Student: Which residue stands out at this binding site?

Tutor: The leucine that ends the target's chain, the only residue of the site outside a helix. The target is RNA polymerase subunit sigma-24 from Planctomycetota, and its partner is a 65-residue minibinder. All the structures and outcomes we discuss are computed predictions, plausible but untested by experiment.

Student: Here is the target sequence: MNGDDEKQVKAVLSGDRKAFDVLVGRYQRQAVAVAARMLGNIDDAMEAAQEGFLRAYQALGQLKEPARFGPWLMKIMANQALNARRSRRRDPKLSLTRPLGPDKQDDAPLPLASKDPTVTEQLAAGELAEALQQAIDELPENLRTPLILFSVEKLPQKEIADIMNCSLQTVKWSVFEARRQLRKRLQKML

And here is the starting binder, our first working design: MKKKKKKKKIIIVKRLLKLLDKLWKIASKNGNEESAEKVDFLLKIMESVIDQLKDDDSDDDDDDD

Backbone model:
Amino acid sequence: MNGDDEKQVKAVLSGDRKAFDVLVGRYQRQAVAVAARMLGNIDDAMEAAQEGFLRAYQALGQLKEPARFGPWLMKIMANQALNARRSRRRDPKLSLTRPLGPDKQDDAPLPLASKDPTVTEQLAAGELAEALQQAIDELPENLRTPLILFSVEKLPQKEIADIMNCSLQTVKWSVFEARRQLRKRLQKML
Amino acid sequence: MKKKKKKKKIIIVKRLLKLLDKLWKIASKNGNEESAEKVDFLLKIMESVIDQLKDDDSDDDDDDD
């Protein structure tokens, strides 16, 4: 997979635009997921990811190591999600009532009970998931973003510092503090 | 004492892991790909918190005062 990324990047740089469609196909799910975790809205995330792929295509000549396309793309996606988040703030009710779902959360608040789980099991799972998501959403943005990039996307902290335009020490402290605040919230639930 | 606090943290970590495993099993059995991705996201965040709890036990805690 990663070795084939190098081949496709080189092909795009040589003028084969269809090779970029291969890269989009590989990374689209991951890109949308990164954006969705930062934006809390799937439609906004899809738009941000689409814009991020466009910017990646335009900036592809700046990628010094074609084999590192994946991590390089995730930097661009994180930047797009941060930009889209700033624009979205003009509607303050957007994510406060629906932490993750689209407008359909009222229609189907929980997945269908395909295995027929008990009501107690559904409530416990929903409560844990909701509490974790709420704790993550209540983190200040300067803590939440580096936590997600480090813990979920597995980006090196040096790259996170570049993305966030801050020092490495600030990233290290931000991840530490984000984890600490989440731990305190989770300890209260137990 | 420092060792008593570390033992409490380990117990909390084990309970959190059990709850997450239960959530993972329920979401996975529902066959909903979006729910499985959400659970995977939450598991990764939780693993990161748990990793910090393990590392904090190696810190001085500044209780050396």

The first step changes binder Ile45 to Leu. Does this variant hold the target more tightly?

Tutor: Seemingly not; its predicted grip loosens. Ile45, on the binder's second helix, nestles against target Ile136, Leu147 and Val152. With leucine, the binder cannot be placed reliably. The two side chains are equal in size but branch at different carbons, so this hydrophobic patch probably selects for shape.

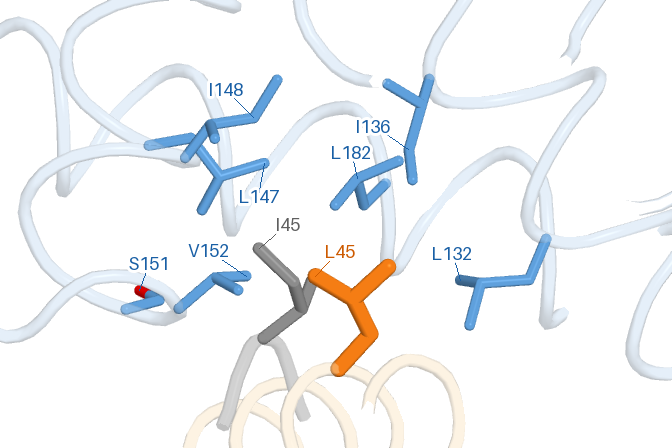
Binder Ile45 to Leu, with the old side chain gray, the new one orange, and target residues including Ile136, Leu147 and Val152 blue. Each close-up shows one of several predicted models, with close polar atoms joined by dashes; only those that persist from model to model count as bonds in the text.

Student: Is binder Asp21 to Gln better, worse, or the same as the working design?

Tutor: About the same, by prediction. This first-helix position has no lasting contact with the target as either residue, so removing its negative charge appears to matter little. Asp21 stays.

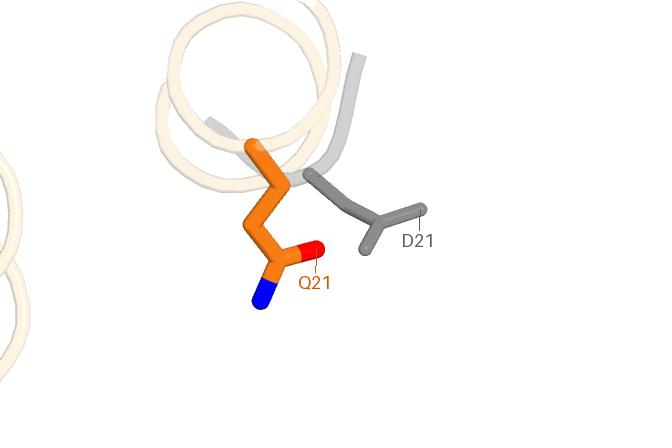
Binder Asp21 to Gln, with no target residue near enough to show.

Student: What would you anticipate from Ile12 to Lys in the binder?

Tutor: Essentially no change in predicted binding. Ile12, on the first helix, leans on the target's terminal Leu190, and lysine does too. Its long carbon stem can plausibly stand in for a hydrophobic side chain. The substitution is not adopted at this step.

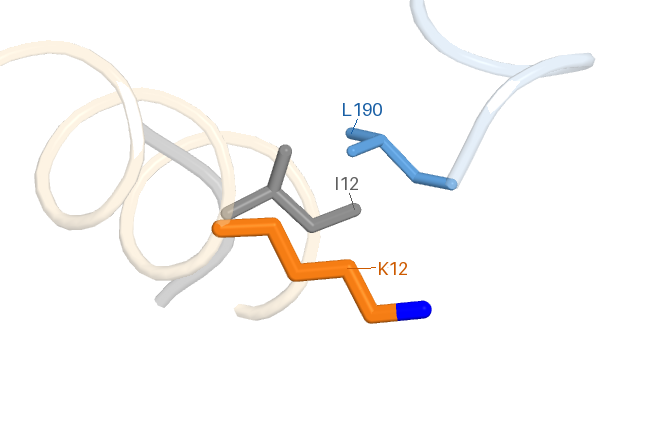
Binder Ile12 to Lys beside target Leu190, with the old binder overlaid on the new pose.

Student: Does binder Ile45 to Trp weaken the interaction?

Tutor: Yes, it is predicted to. Where isoleucine fits against target Ile136, Leu147 and Val152, tryptophan leaves no trustworthy bound arrangement. Its double ring may be too bulky, but leucine also falls short, so a need for isoleucine's particular shape suits both results. Ile45 remains.

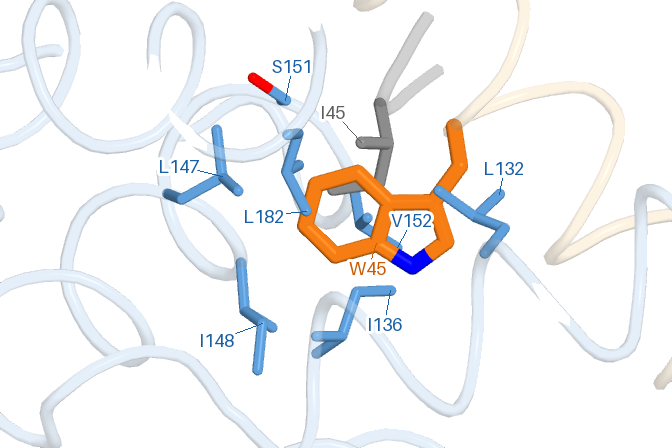
Binder Ile45 to Trp among target residues including Ile136, Leu147 and Val152.

Student: A quick check on binder Lys29 to Phe: gain, loss, or wash?

Tutor: A predicted wash. Neither side chain engages the target steadily from this first-helix position. The binder shifts, parting its Leu23 from target Ala125 and breaking the salt bridge from its Glu33 to target Arg29, which suggests those contacts contribute little. The working design is unchanged.

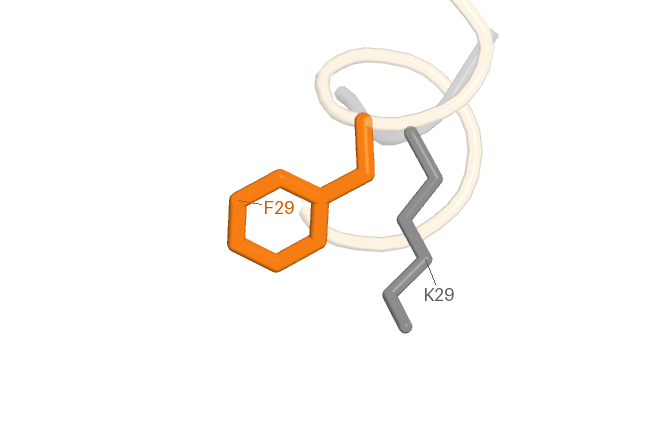
Binder Lys29 to Phe, with the old binder overlaid on the new pose and no target residue close enough to draw.

Student: Next come binder Val13 to Leu, Leu16 to Gln and Asp56 to Glu together. Is the hold any tighter?

Tutor: Seemingly yes, and the predicted gain is large. On the first helix, Val13 has no regular partner, whereas the longer leucine reaches target Arg183 and Leu186. Binder Leu16 rests on target Leu190, while glutamine lies against target Leu128 and hydrogen bonds to the backbone of target Leu186. In the binder's tail, Glu56 gives up the salt bridge that Asp56 makes with target Arg183.

Binder Ser48 and Val49 also gain packing against target Ser151 and Arg179, respectively. Better anchoring of the first helix is a reasonable inference, but no single substitution can take the credit. All three enter the working design.

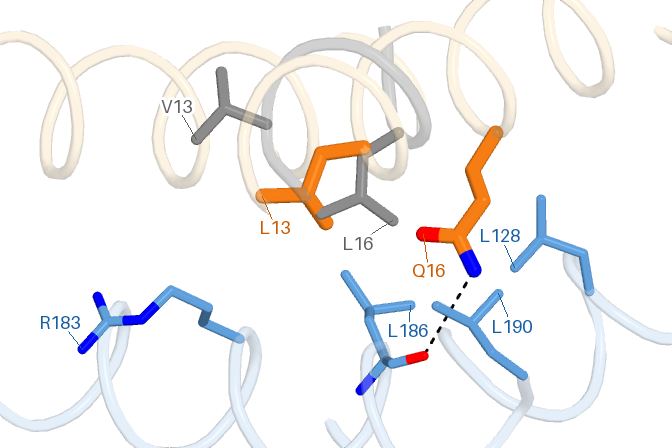
Binder Val13 to Leu and Leu16 to Gln, with target Leu128, Arg183, Leu186 and Leu190.

Student: How does binder Trp24 to Tyr compare with that design: better, worse, or the same?

Tutor: Better, in the prediction, and it is carried forward. A smaller aromatic ring replaces a larger one on the first helix, yet neither keeps in touch with the target. The contacts do not explain this gain.

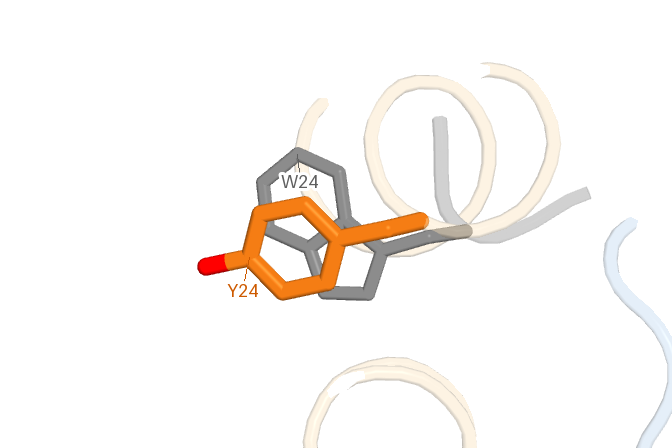
Binder Trp24 to Tyr, with no target residue within drawing range.

Student: What would you expect from binder Phe41 to Leu with Leu42 to Lys?

Tutor: A steep decline in predicted binding. On the second helix, Phe41 spans target Arg37, Ile136, Ile148 and Val152, and leucine retains only Arg37 and Val152. Binder Lys42 keeps leucine's neighbors, target Ala129, Leu132 and Gln133, and adds a hydrogen bond to Gln133, but it brings a charge to a largely nonpolar surface.

The binder also shifts, bringing its Lys44 near the similarly charged target Arg37 and losing its salt bridges to target Arg29. Either substitution could be responsible, and both are dropped.

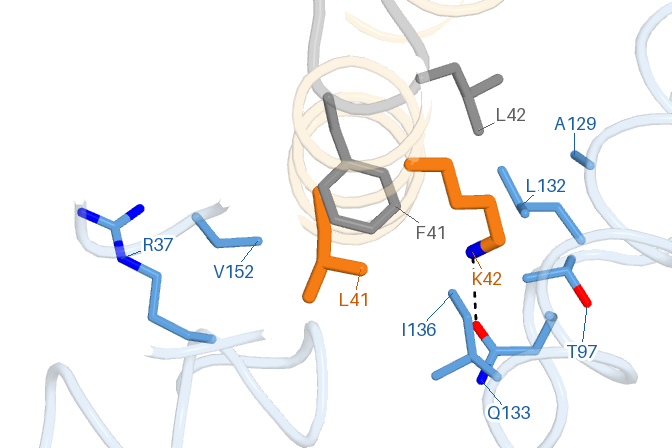
Binder Phe41 to Leu and Leu42 to Lys, with target residues including Arg37, Leu132, Gln133, Ile136 and Val152.

Student: Do binder Asp59 to Asn and Asp62 to Thr weaken the interaction?

Tutor: No, the modelled interaction is essentially unaffected. Both remove negative charge from the tail, at positions with no persistent target contact before or after. Binder Leu19 picks up contact with target Leu128, without evident benefit. Neither substitution is kept.

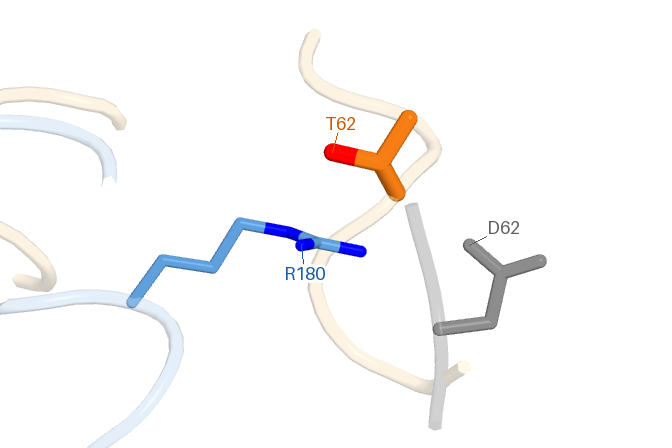
Binder Asp62 to Thr near target Arg180, with the old binder overlaid on the new pose.

Student: Binder Glu37 to Asp, Leu42 to Met and Asp62 to Glu: gain, loss, or wash?

Tutor: A large predicted loss. On the second helix, Asp37 keeps the salt bridge to target Arg29 but loses glutamate's packing against it. Binder Met42 meets target Ala129, Leu132 and Gln133, just as leucine does, and tail position 62 stays unengaged. Elsewhere, binder Ile45 gains contact with target Leu132, while binder Ser48 loses packing against target Ser151. These modest changes do not readily explain so large a drop. The set is discarded.

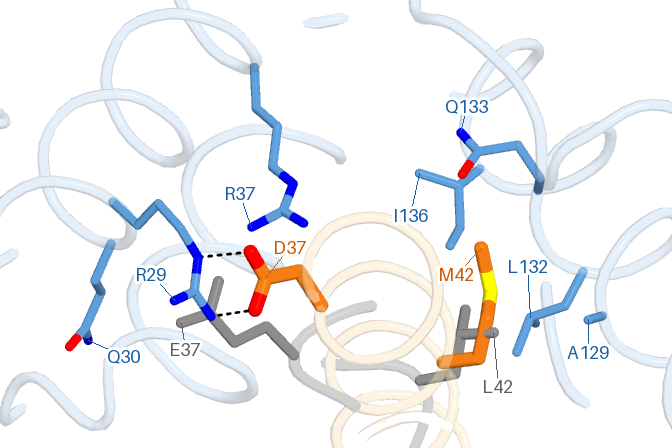
Binder Leu42 to Met and Glu37 to Asp, with target residues including Arg29, Ala129, Leu132 and Gln133.

Student: Binder Ile12 to Lys comes up again, now on the current working design. Does it grip more tightly?

Tutor: Seemingly yes; predicted binding improves, and Lys12 is kept. Isoleucine touches only target Leu190. Lysine preserves that contact, lies along target Gln187, and hydrogen bonds to the backbone of target Gln187 and Met189. Backbone carbonyls near a helix's end often lack partners, which suits lysine's amino group.

Binder Gln16 also trades packing against target Leu190 for Leu186. Since the same substitution is neutral in the starting binder, the intervening changes, perhaps those at binder positions 13 and 16, seem to make it useful.

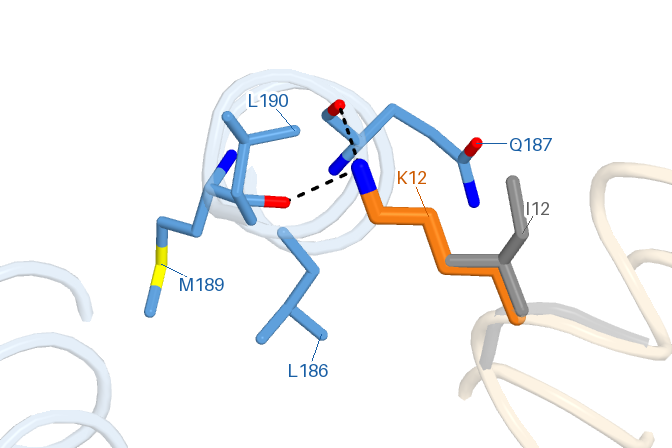
Binder Ile12 to Lys, with target Leu186, Gln187, Met189 and Leu190.

Student: Is binder Glu37 to Asp alone better, worse, or the same?

Tutor: The same, near enough, as computed. Here glutamate rests against target Arg29, while the shorter aspartate forms a salt bridge with it. Glu37 stays. This tolerance casts suspicion on binder Met42 in the earlier trio, although that substitution is not tested alone.

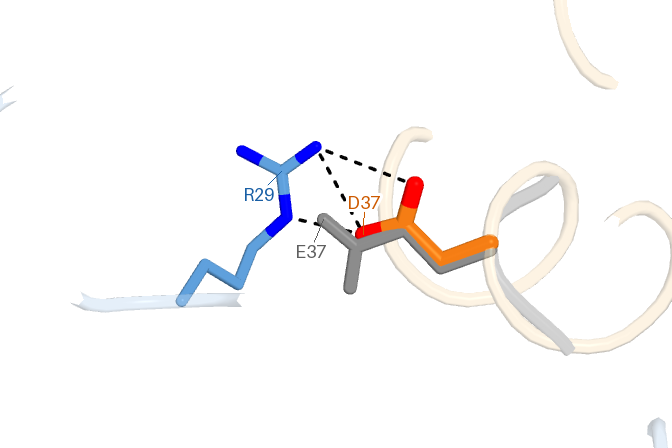
Binder Glu37 to Asp beside target Arg29.

Student: If binder Gln16 to Asn is tried, what do you anticipate?

Tutor: A decline in predicted binding. Asparagine offers the same amide on a side chain one carbon shorter. It still touches target Leu128 but loses both the packing and the backbone hydrogen bond at target Leu186. Binder Lys12 also loses its bonds to the backbone of target Gln187 and Met189. Reach apparently matters, and these two binder residues may support each other. Gln16 is retained.

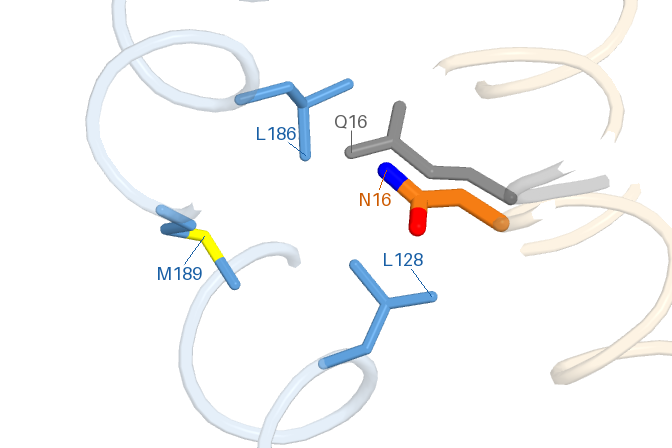
Binder Gln16 to Asn, with target Leu128, Leu186 and Met189.

Student: Does pairing binder Asp21 to Gln with Leu53 to Thr weaken the interaction?

Tutor: No, it is predicted to tighten, and both join the working design. Position 21 still has no stable partner. On the second helix, the smaller, more polar Thr53 sits against target Arg183 as leucine does. Neighboring binder Gln52 gains a hydrogen bond to target Arg179 and loses one to the backbone of target Arg180. Threonine may suit this charged edge, and the earlier neutral result for Gln21 points that way, but the background differs, so the credit stays shared.

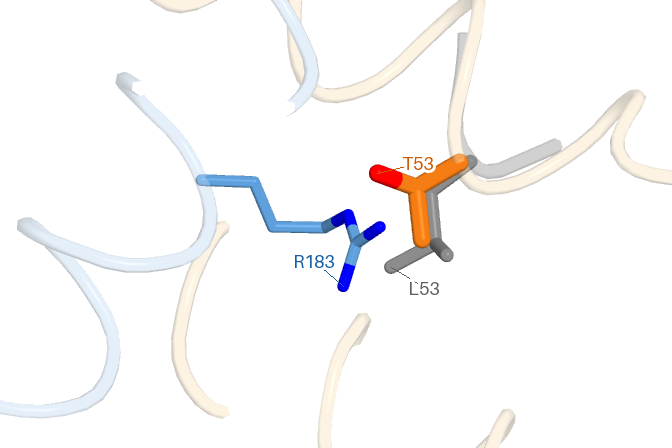
Binder Leu53 to Thr beside target Arg183.

Student: Gain, loss, or wash for binder Glu37 to Ala with Asp60 to Ala?

Tutor: A wash, according to the prediction. Binder position 37 loses its packing and salt bridge with target Arg29 and merely grazes target Arg37. In the tail, previously unengaged position 60 just brushes target Arg183. Binder Leu19 gains contact with target Ala124, and binder Lys22 and Ile26 with target Pro117. Either the salt bridge is dispensable or these contacts offset it. Neither alanine is adopted.

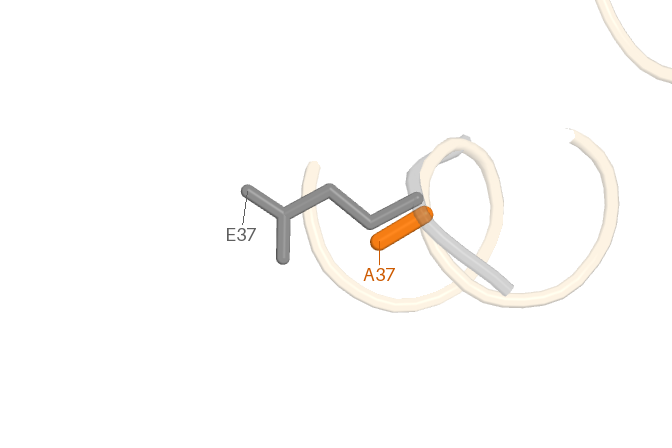
Binder Glu37 to Ala, with the old binder overlaid on the new pose and no target residue near enough to show.

Student: With Leu13 to Phe, Leu19 to Trp and Phe41 to Glu, does the binder hold on more tightly?

Tutor: Seemingly not; its predicted grip loosens greatly. In the working design, Leu13 contacts target Leu186, Leu19 contacts target Ala125 and Leu128, and Phe41 covers target Arg37, Ile136, Ile148 and Val152. The variant has no dependable placement, so its contacts are unknown. A carboxylate on a mostly hydrophobic patch is probably costly, and the larger rings may crowd the first helix, but the effects cannot be separated. None is kept.

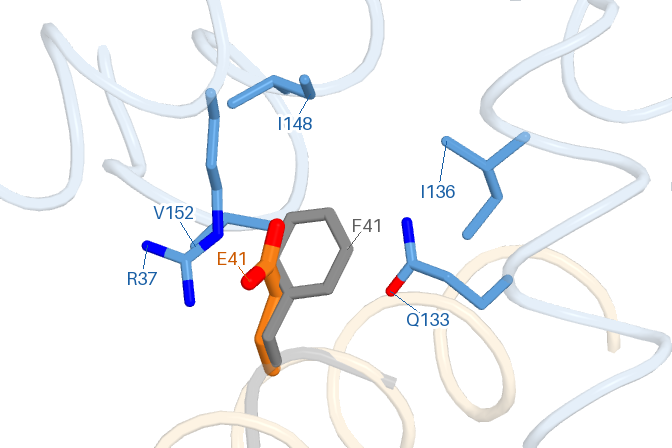
Binder Phe41 to Glu, with the variant overlaid on the earlier pose, near target Arg37, Ile136, Ile148 and Val152.

Student: Is binder Lys12 to Val with Glu56 to Tyr better, worse, or the same?

Tutor: Worse, as modelled. Valine touches target Leu190, but lysine's packing and backbone hydrogen bond at target Gln187 disappear. Binder Glu56, which in this working design forms a salt bridge with target Arg183, gives way to a tyrosine lying against target Phe176. At target Arg179, binder Asp51 gains a salt bridge while binder Gln52 loses its hydrogen bond. The new contacts apparently fail to repay the lost ones, though neither substitution is isolated. Both are rejected.

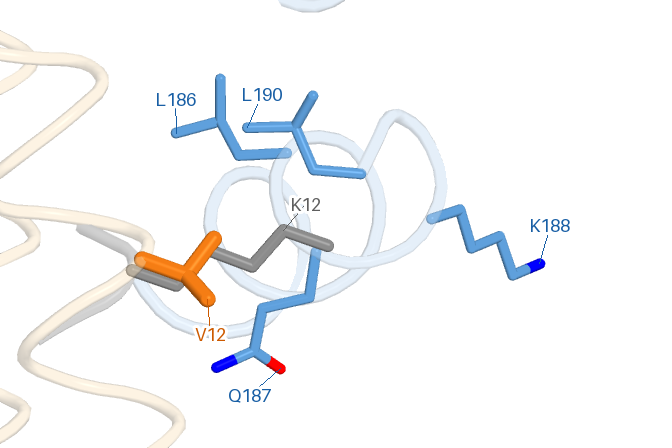
Binder Lys12 to Val, with target Leu186, Gln187, Lys188 and Leu190.

Student: Which design comes out best overall?

Tutor: The one carrying Ile12 to Lys, Val13 to Leu, Leu16 to Gln, Asp21 to Gln, Trp24 to Tyr, Leu53 to Thr and Asp56 to Glu. It is predicted to bind far better than the start, with a confidently modelled interface. Its sequence is: MKKKKKKKKIIKLKRQLKLLQKLYKIASKNGNEESAEKVDFLLKIMESVIDQTKDEDSDDDDDDD

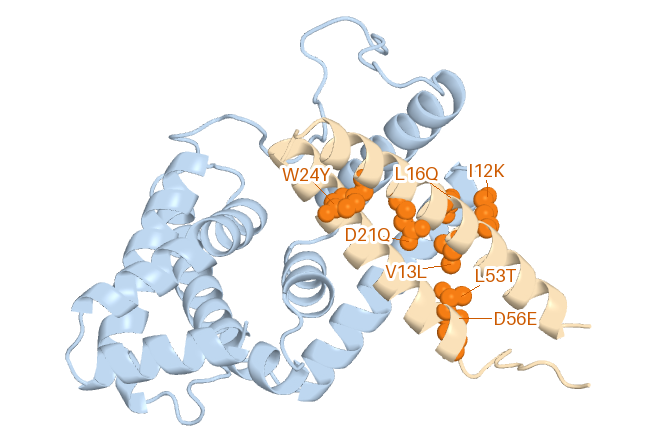
The whole final complex, with the target pale blue, the binder pale orange, and side chains that differ from the start as orange spheres.

Student: So what does this target want from a binder?

Tutor: The predictions favor a closely fitted hydrophobic core on the binder's second helix. That means isoleucine at 45 against target Ile136, Leu147 and Val152 and, judging from combined substitutions, phenylalanine at 41 and leucine at 42. Beside it, polar binder Ser48, Gln52 and Thr53 meet target Ser151, Arg179 and Arg183.

On the first helix, they favor leucine at 13 against target Leu186, with long hydrogen bond donors, lysine at 12 and glutamine at 16, reaching the backbone near the target's end. Binder positions 29, 37, 59 and 60 appear tolerant of the substitutions tried.

They argue against reshaping or enlarging binder Ile45 and against shortening Gln16. Less certainly, they also warn against removing the donor at 12, or placing charged or differently shaped side chains at 41 and 42.